Nanobody substitutions against a Microgenomates integrase catalytic domain

The target is an integrase catalytic domain-containing protein from the Microgenomates group; the sequence shown may be one domain of it.

Target sequence: MHVKNTHTVGYLQMDVKYLTPELTGLPWTCFEYAVIDIYSRYKEVVILNHLDEDGAIASLLEIIPKLPFKSLFLQTDNGLEFQTRFRTFVKGLGMEYHYIHKRTPNENAVIERSFRTDQDEFLYRLEMPPQNYDELRIWFANWIREYNYERPHLGINLQTPYEVVANVMSD

Starting nanobody, numbered sequentially along the chain: EVQLVESGGGLVQAGGSLRLFCAASGFTVSSYLVAWLRQAPGKRREWVALINVDGNTLYADSVKDRFTISRDNAKNTVSLQMNSLKPEDTAIYFCARLSVNEGPLWGQGTQVTVSS

The two are predicted to dock like this:
């Protein structure tokens, strides 16, 4: 059984989306550090103003407690933010780690689709730019709540991510 | 009854040293990843150093080679030795117990102030 072909929660992908001024209306690029569960599509994000291993570690520290299930495996690409220091941290949390080759995009298709959804359904539909970084973070948190609790997803038979999580947790 | 208590903070001149202690009660410190984080006024809390269950340590780039995290299993404590302190190190320092199965447990924090 390949790790990415799970039938339960706890198998995570992590990646970073560039939030450019064109997308947000802020005068500098921010970074969406995102973690998504492959099975349920349950997603959490942290928005930072820098892209490095310290940011990846900080983001995962913030995200893991927000997930409503035990985290078992983490997959990333081989980006500079996901190297030795980050991988040591992940294993120290008690997770298994697996990297995904960049030239096999189907292996991270879940997180890539989630970034497209963020862009097309949230970022491009902002009526006004956020006033600052803190406001963007608040608006993003509200969007992620909608993503998880209200939005039906084709890849999980038009359920919301939370519905899938709730079914697994109730047995 | 499960708690973390930080101590050892204070006022120190730039270039000086301090040692912080994190005392755990109600659980065994060596069974968890334990981290030191800090929060300067007007800034987000940032991680500083951490020690894994197996004893491996990691440091944020801003403190590497100046700070040392260590664990004393007999005393059930984690400590942070801070050398070559800079005014930028001024912050409230927190220790935290972390795991994938439980929410983080935080201490109350200890103030470190580095004067120029």
């Amino acid at each position: 059984m390949h790790v990415k072909n799970t039938h339960t929660v706890g198998y995570l992908q992590m990646d970073v989306k560039y939030l450019t001024p064109e997308l947000t209306g802020l005068p500098w690029t921010c970074f969406e550090y995102a973690v998504i569960d492959i099975y349920s599509r349950y997603k959490e994000v942290v928005i930072l103003n820098h892209l490095d291993e310290d940011g990846a570690i900080a983001s995962l520290l913030e995200i893991i407690p927000k997930l409503p299930f035990k985290s078992l495996f983490l997959q990333t690409d081989n980006g500079l933010e996901f190297q030795t220091r980050f991988r040591t941290f992940v294993k120290g949390l008690g997770m298994e780690y697996h990297y995904i080759h960049k030239r096999t995009p189907n292996e991270n298709a879940v997180i890539e689709r989630s970034f497209r959804t963020d862009q097309d359904e949230f970022l491009y539909r902002l009526e006004m730019p956020p006033q600052n970084y803190d406001e963007l973070r608040i608006w993003f948190a509200n969007w992620i709540r909608e993503y998880n609790y209200e939005r039906p997803h084709l890849g999980i038979n038009l359920q919301t991510p939370y519905e899938v999580v709730a079914n697994v947790m109730s047995d | 009854e499960v708690q973390l208590v930080e101590s050892g903070g204070g006022l120190v001149q730039a270039g000086g040293s301090l040692r912080l202690f994190c005392a755990a009660s109600g659980f065994t410190v060596s069974s968890y990843l334990v981290a030191w984080l800090r929060q300067a006024p007007g800034k987000r809390r940032e991680w500083v150093a951490l020690i894994n269950v197996d004893g491996n340590t990691l440091y944020a780039d801003s403190v590497k080679d100046r700070f040392t995290i260590s664990r004393d299993n007999a005393k059930n404590t984690v400590s942070l030795q801070m050398n070559s302190l800079k005014p930028e190190d001024t912050a409230i320092y927190f220790c935290a117990r972390l795991s994938v199965n439980e929410g983080p447990l935080w201490g109350q924090g200890t103030q470190v102030t580095v004067s120029s």

Everything said here about structure or binding comes from computation, and none of it has been measured.

1. Once p.Asn101Ser is in the sequence, affinity is predicted to be higher, so Ser101 joins the baseline. The residue sits in CDR3, where Asn101 rests against the target's Lys70. Serine keeps that same contact with a smaller polar side chain. The contacts therefore don't explain the gain.

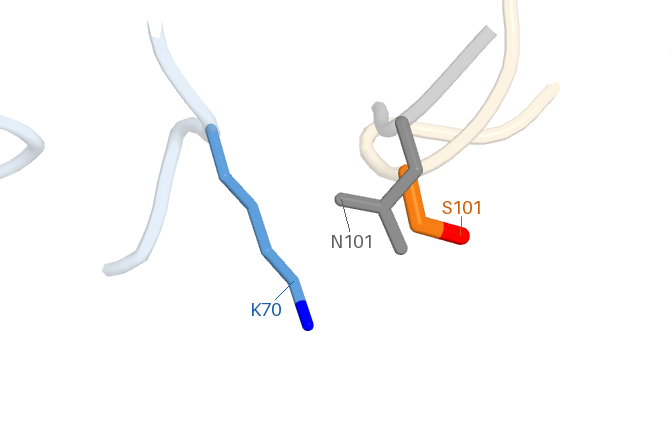
p.Asn101Ser in close-up, with the old side chain in gray, the new one in orange and the target's Lys70 in blue. Dashes in these pictures mark polar contacts in a single prediction; the description keeps to bonds found in a majority of the models.

2. If p.Pro104Arg is made, binding to the target is likely to be far poorer, by prediction, and the baseline stays as it is. Pro104, late in CDR3, lies against the target's Pro65. With arginine there, the model no longer settles on a trustworthy interface. A likely reason is that a long, charged side chain is a poor match for a nonpolar proline.

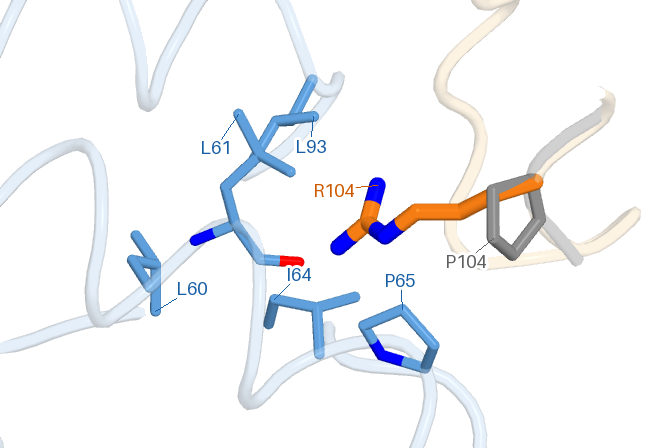
p.Pro104Arg laid onto the earlier design's pose, with the target's Leu60, Leu61, Ile64, Pro65 and Leu93.

3. It seems from the prediction that the p.Tyr59Phe variant binds the target about as strongly as the baseline, which is kept. Tyr59, at the end of CDR2, uses its backbone to hydrogen-bond the target's Arg85. Phenylalanine keeps that bond. The substitution removes only the side chain's hydroxyl, which probably contributes little here.

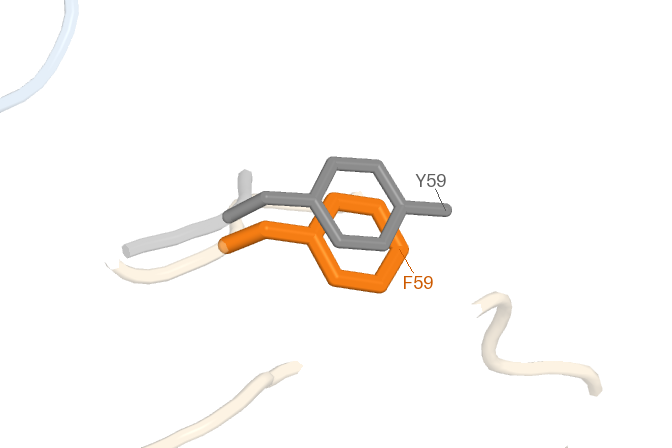
p.Tyr59Phe in close-up; no target residue is close enough to be drawn.

4. Under p.Leu50His, predicted affinity for the target goes down sharply, and the substitution is dropped. Leu50 is a CDR2 residue that sits against the target's Phe89. Once histidine replaces it, no reliable binding arrangement is predicted. Histidine's more polar ring is probably a worse partner for the nonpolar phenylalanine than leucine is.

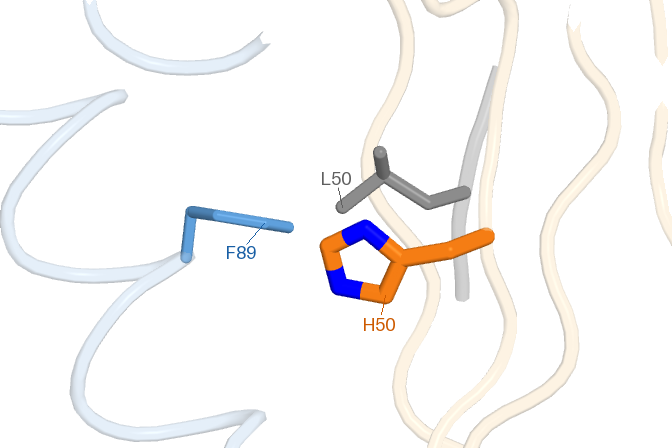
p.Leu50His in close-up, with the target's Phe89.

5. Assessed p.Leu58Ser; the binder is predicted to underperform the baseline by a wide margin, so Leu58 stays. This CDR2 leucine touches three target residues: Arg85, Thr88 and Phe89. The serine variant gives no interface clear enough to interpret. Serine is small and polar, so it probably cannot replace the nonpolar surface that leucine offers.

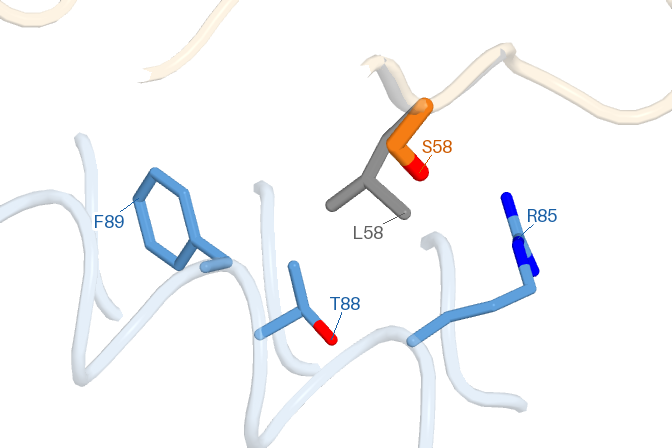
p.Leu58Ser laid onto the earlier design's pose, with the target's Arg85, Thr88 and Phe89.

6. Once p.Leu33Ile is in the sequence, affinity is predicted to be much lower, and the baseline is unchanged. Leu33, in CDR1, nestles against the target's Phe89, Gly92 and Leu93. With isoleucine the predicted complex becomes too uncertain to read. The two side chains are equally nonpolar and the same size, so the difference presumably lies in their shape.

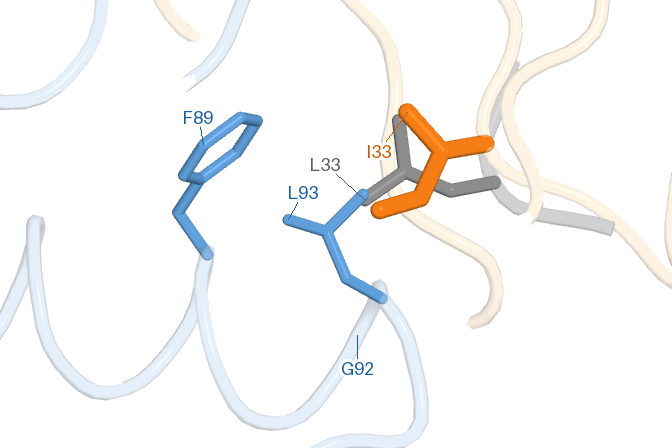
p.Leu33Ile in close-up, with the target's Phe89, Gly92 and Leu93.

7. If p.Leu50Tyr is made, binding to the target is likely to be far poorer, according to the model, and Leu50 remains in the baseline. The leucine's partner is again the target's Phe89. Tyrosine is aromatic, as Phe89 is, yet the prediction offers no dependable interface. Its larger size and added hydroxyl may both suit this spot badly.

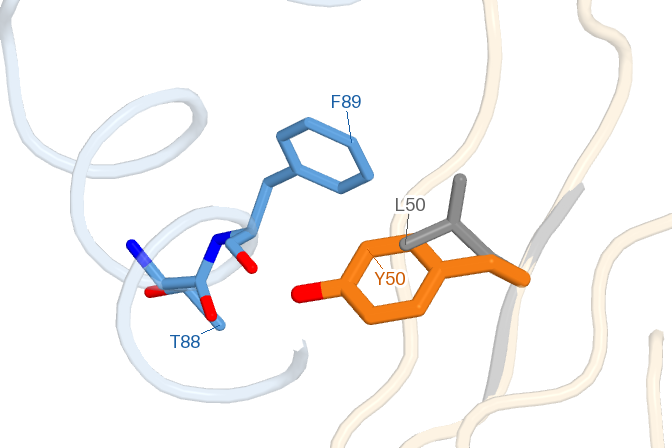
p.Leu50Tyr laid onto the earlier design's pose, with the target's Thr88 and Phe89.

8. It seems from the prediction that the p.Leu33Gln variant binds the target less strongly than the baseline, which carries on unaltered. The drop is plain, though not as large as with isoleucine at this position. Leucine's contacts with the target's Phe89, Gly92 and Leu93 can no longer be placed with confidence. Glutamine probably suffers from putting a polar group against largely nonpolar neighbors.

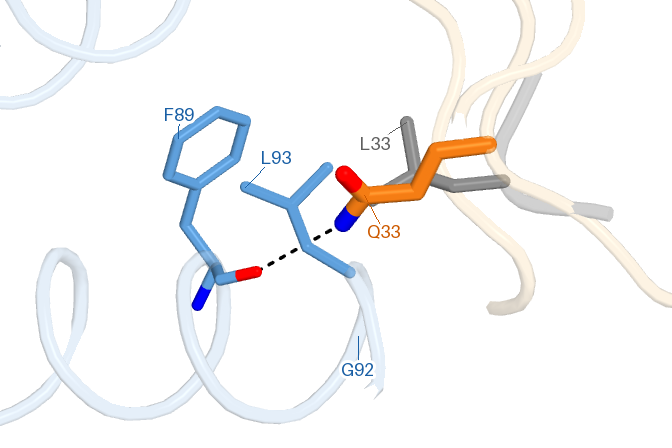
p.Leu33Gln in close-up, with the target's Phe89, Gly92 and Leu93.

9. Under p.Leu33Arg, predicted affinity for the target goes down by a large amount, and the substitution is not carried forward. The same CDR1 leucine, set against the target's Phe89, Gly92 and Leu93, gives way to a longer, positively charged side chain. The model finds no convincing arrangement for it. Charge beside a mostly nonpolar surface is the likely problem.

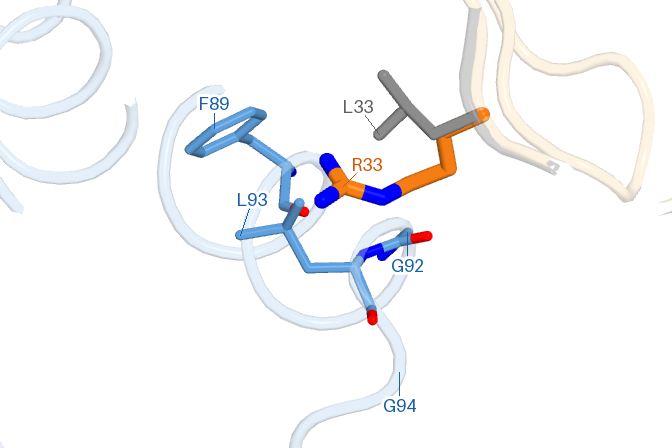
p.Leu33Arg laid onto the earlier design's pose, with the target's Phe89, Gly92, Leu93 and Gly94.

10. Assessed p.Pro104Lys; the binder is predicted to underperform the baseline heavily, and Pro104 is retained. In the baseline this CDR3 proline meets the target's Pro65. Lysine leaves the predicted interface unresolved, just as arginine does. Both are long and positively charged, which fits the idea that this nonpolar contact does not tolerate such a side chain.

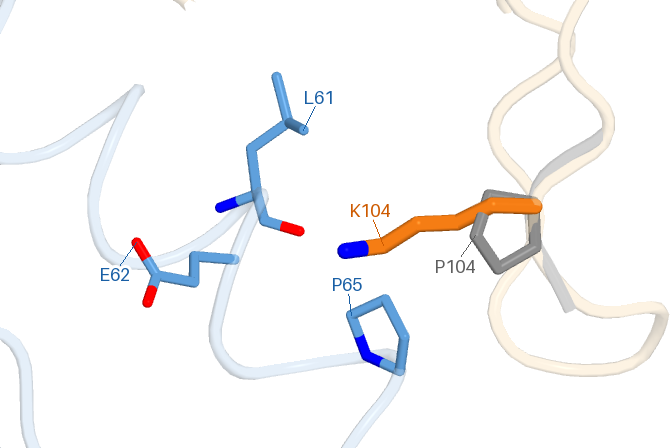
p.Pro104Lys laid onto the earlier design's pose, with the target's Leu61, Glu62 and Pro65.

11. Once p.Asn52Arg is in the sequence, affinity is predicted to be much lower, so the baseline keeps Asn52. In CDR2, the Asn52 side chain hydrogen-bonds the backbone of the target's Thr88 and also rests on Gly92. No trusted set of contacts is predicted for arginine. Its much greater bulk is probably hard to fit where asparagine sits.

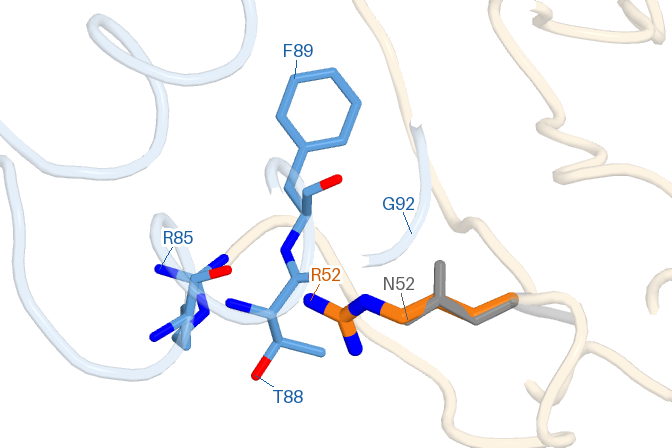
p.Asn52Arg laid onto the earlier design's pose, with the target's Arg85, Thr88, Phe89 and Gly92.

12. If p.Tyr59Met is made, binding to the target is likely to be comparable, by prediction, and the baseline stands. Methionine keeps the backbone hydrogen bond to the target's Arg85, as phenylalanine does. It has no aromatic ring, so neither the ring nor the hydroxyl of Tyr59 appears to matter much for binding.

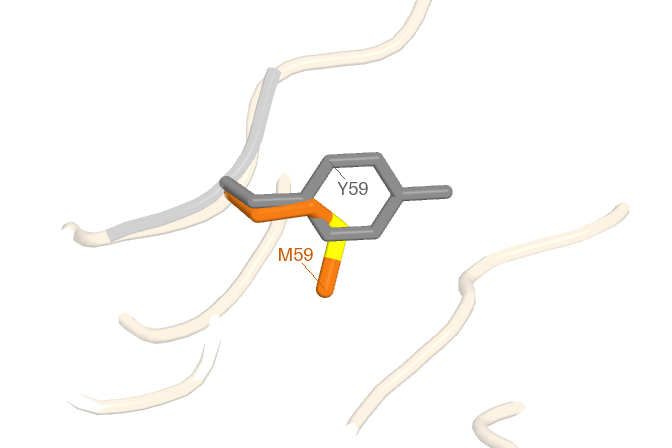
p.Tyr59Met in close-up; no target residue is close enough to be drawn.

13. It seems from the prediction that the p.Leu33Tyr variant binds the target far less strongly than the baseline, and Leu33 is kept. Leucine's neighbors on the target are Phe89, Gly92 and Leu93. With tyrosine, the modelled complex is again too doubtful to interpret. The bigger ring with its polar hydroxyl is probably a poor replacement for a compact nonpolar side chain.

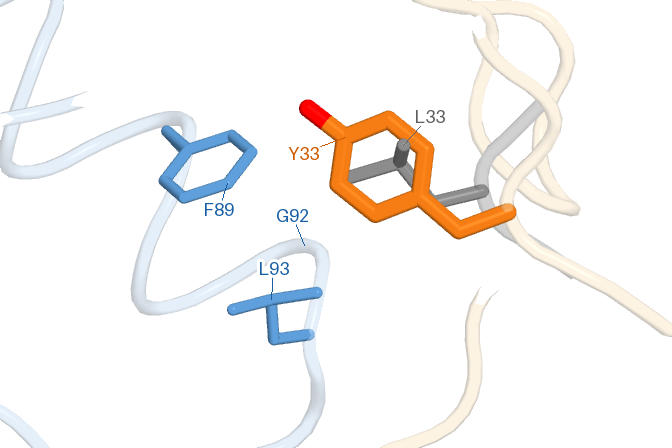
p.Leu33Tyr in close-up, with the target's Phe89, Gly92 and Leu93.

14. Under p.Leu98Phe, predicted affinity for the target goes up by a large amount, and Phe98 joins Ser101 in the baseline. Leu98, in CDR3, lies against the target's Leu61, and phenylalanine keeps that contact. Elsewhere, the binder's Leu33 loses its touch on Gly92. The contact list does not account for the gain, though a larger nonpolar ring may cover Leu61 better.

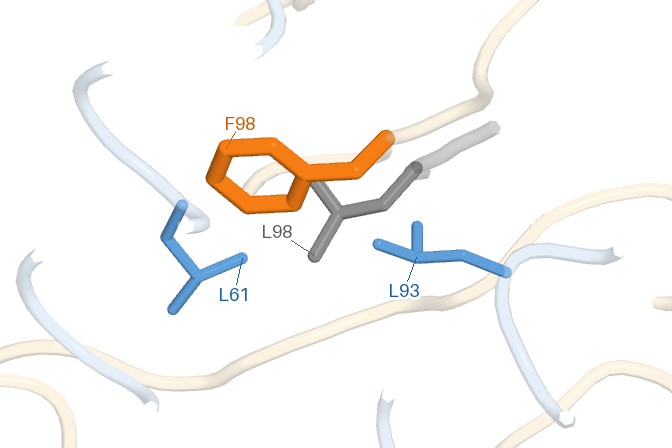
p.Leu98Phe in close-up, with the target's Leu61 and Leu93.

15. Assessed p.Thr57Ile; the binder is predicted to perform like the baseline, which is left as it was. Thr57 is in CDR2 but has no steady contact with the target, and neither does isoleucine. Nearby, the binder's Asn56 gains a contact with the target's Thr88. A side chain that doesn't reach the target would be expected to have little effect.

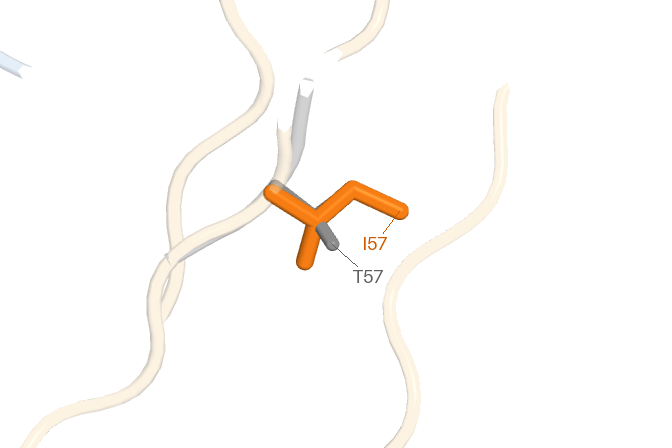
p.Thr57Ile in close-up; no target residue is close enough to be drawn.

16. Once p.Asn52Thr is in the sequence, affinity is predicted to be higher, and Thr52 enters the baseline. The side chain's hydrogen bond to the backbone of the target's Thr88 is lost, while the contact with Gly92 remains. Asn56 now touches Thr88, but the same gain accompanies p.Thr57Ile without a benefit. The contacts thus leave the improvement unexplained.

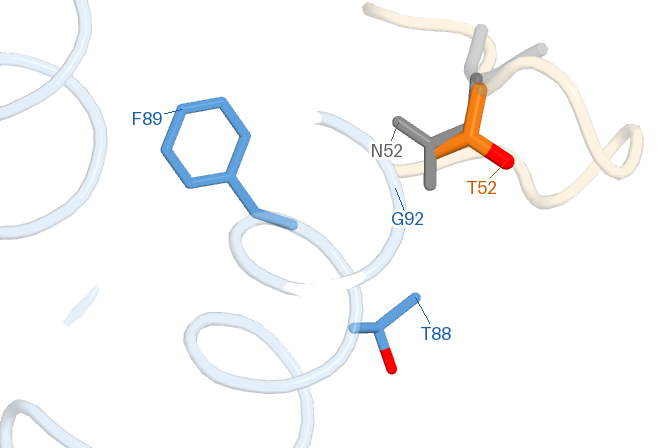
p.Asn52Thr in close-up, with the target's Thr88, Phe89 and Gly92.

The best design overall is the last baseline, p.Asn52Thr + p.Leu98Phe + p.Asn101Ser, which is predicted to bind far better than the starting nanobody.

Final nanobody sequence: EVQLVESGGGLVQAGGSLRLFCAASGFTVSSYLVAWLRQAPGKRREWVALITVDGNTLYADSVKDRFTISRDNAKNTVSLQMNSLKPEDTAIYFCARFSVSEGPLWGQGTQVTVSS

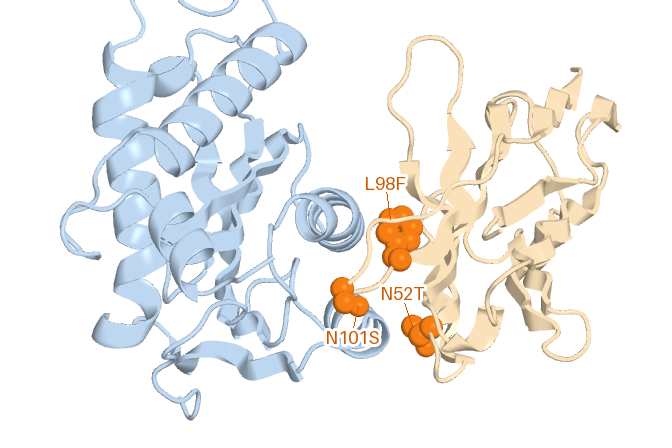
The whole final complex, with the target in pale blue, the binder in pale orange and the side chains that differ from the start as orange spheres.

The predictions favor a binder that presents leucine at 33, 50 and 58 to the nonpolar patch around the target's Phe89. Every replacement tried at these positions is predicted to do worse, including isoleucine at 33 and tyrosine at 50, so being nonpolar or aromatic is not enough. Position 98 favors phenylalanine over leucine against Leu61. Position 104 favors proline beside Pro65, and long, positively charged side chains are best avoided there. Position 52 favors threonine over asparagine and does badly with arginine, while position 101 favors serine over asparagine near Lys70; in neither case do the contacts say why. Positions 57 and 59 look tolerant of the changes tried. Two framework residues also carry much of the modelled interface, though neither was varied: Trp47, which packs on Asp54, Ile57, Ala58 and Leu61 and hydrogen-bonds the backbone of Asp54, and Arg44, which pairs with the oppositely charged Glu62. Keeping both is the cautious choice.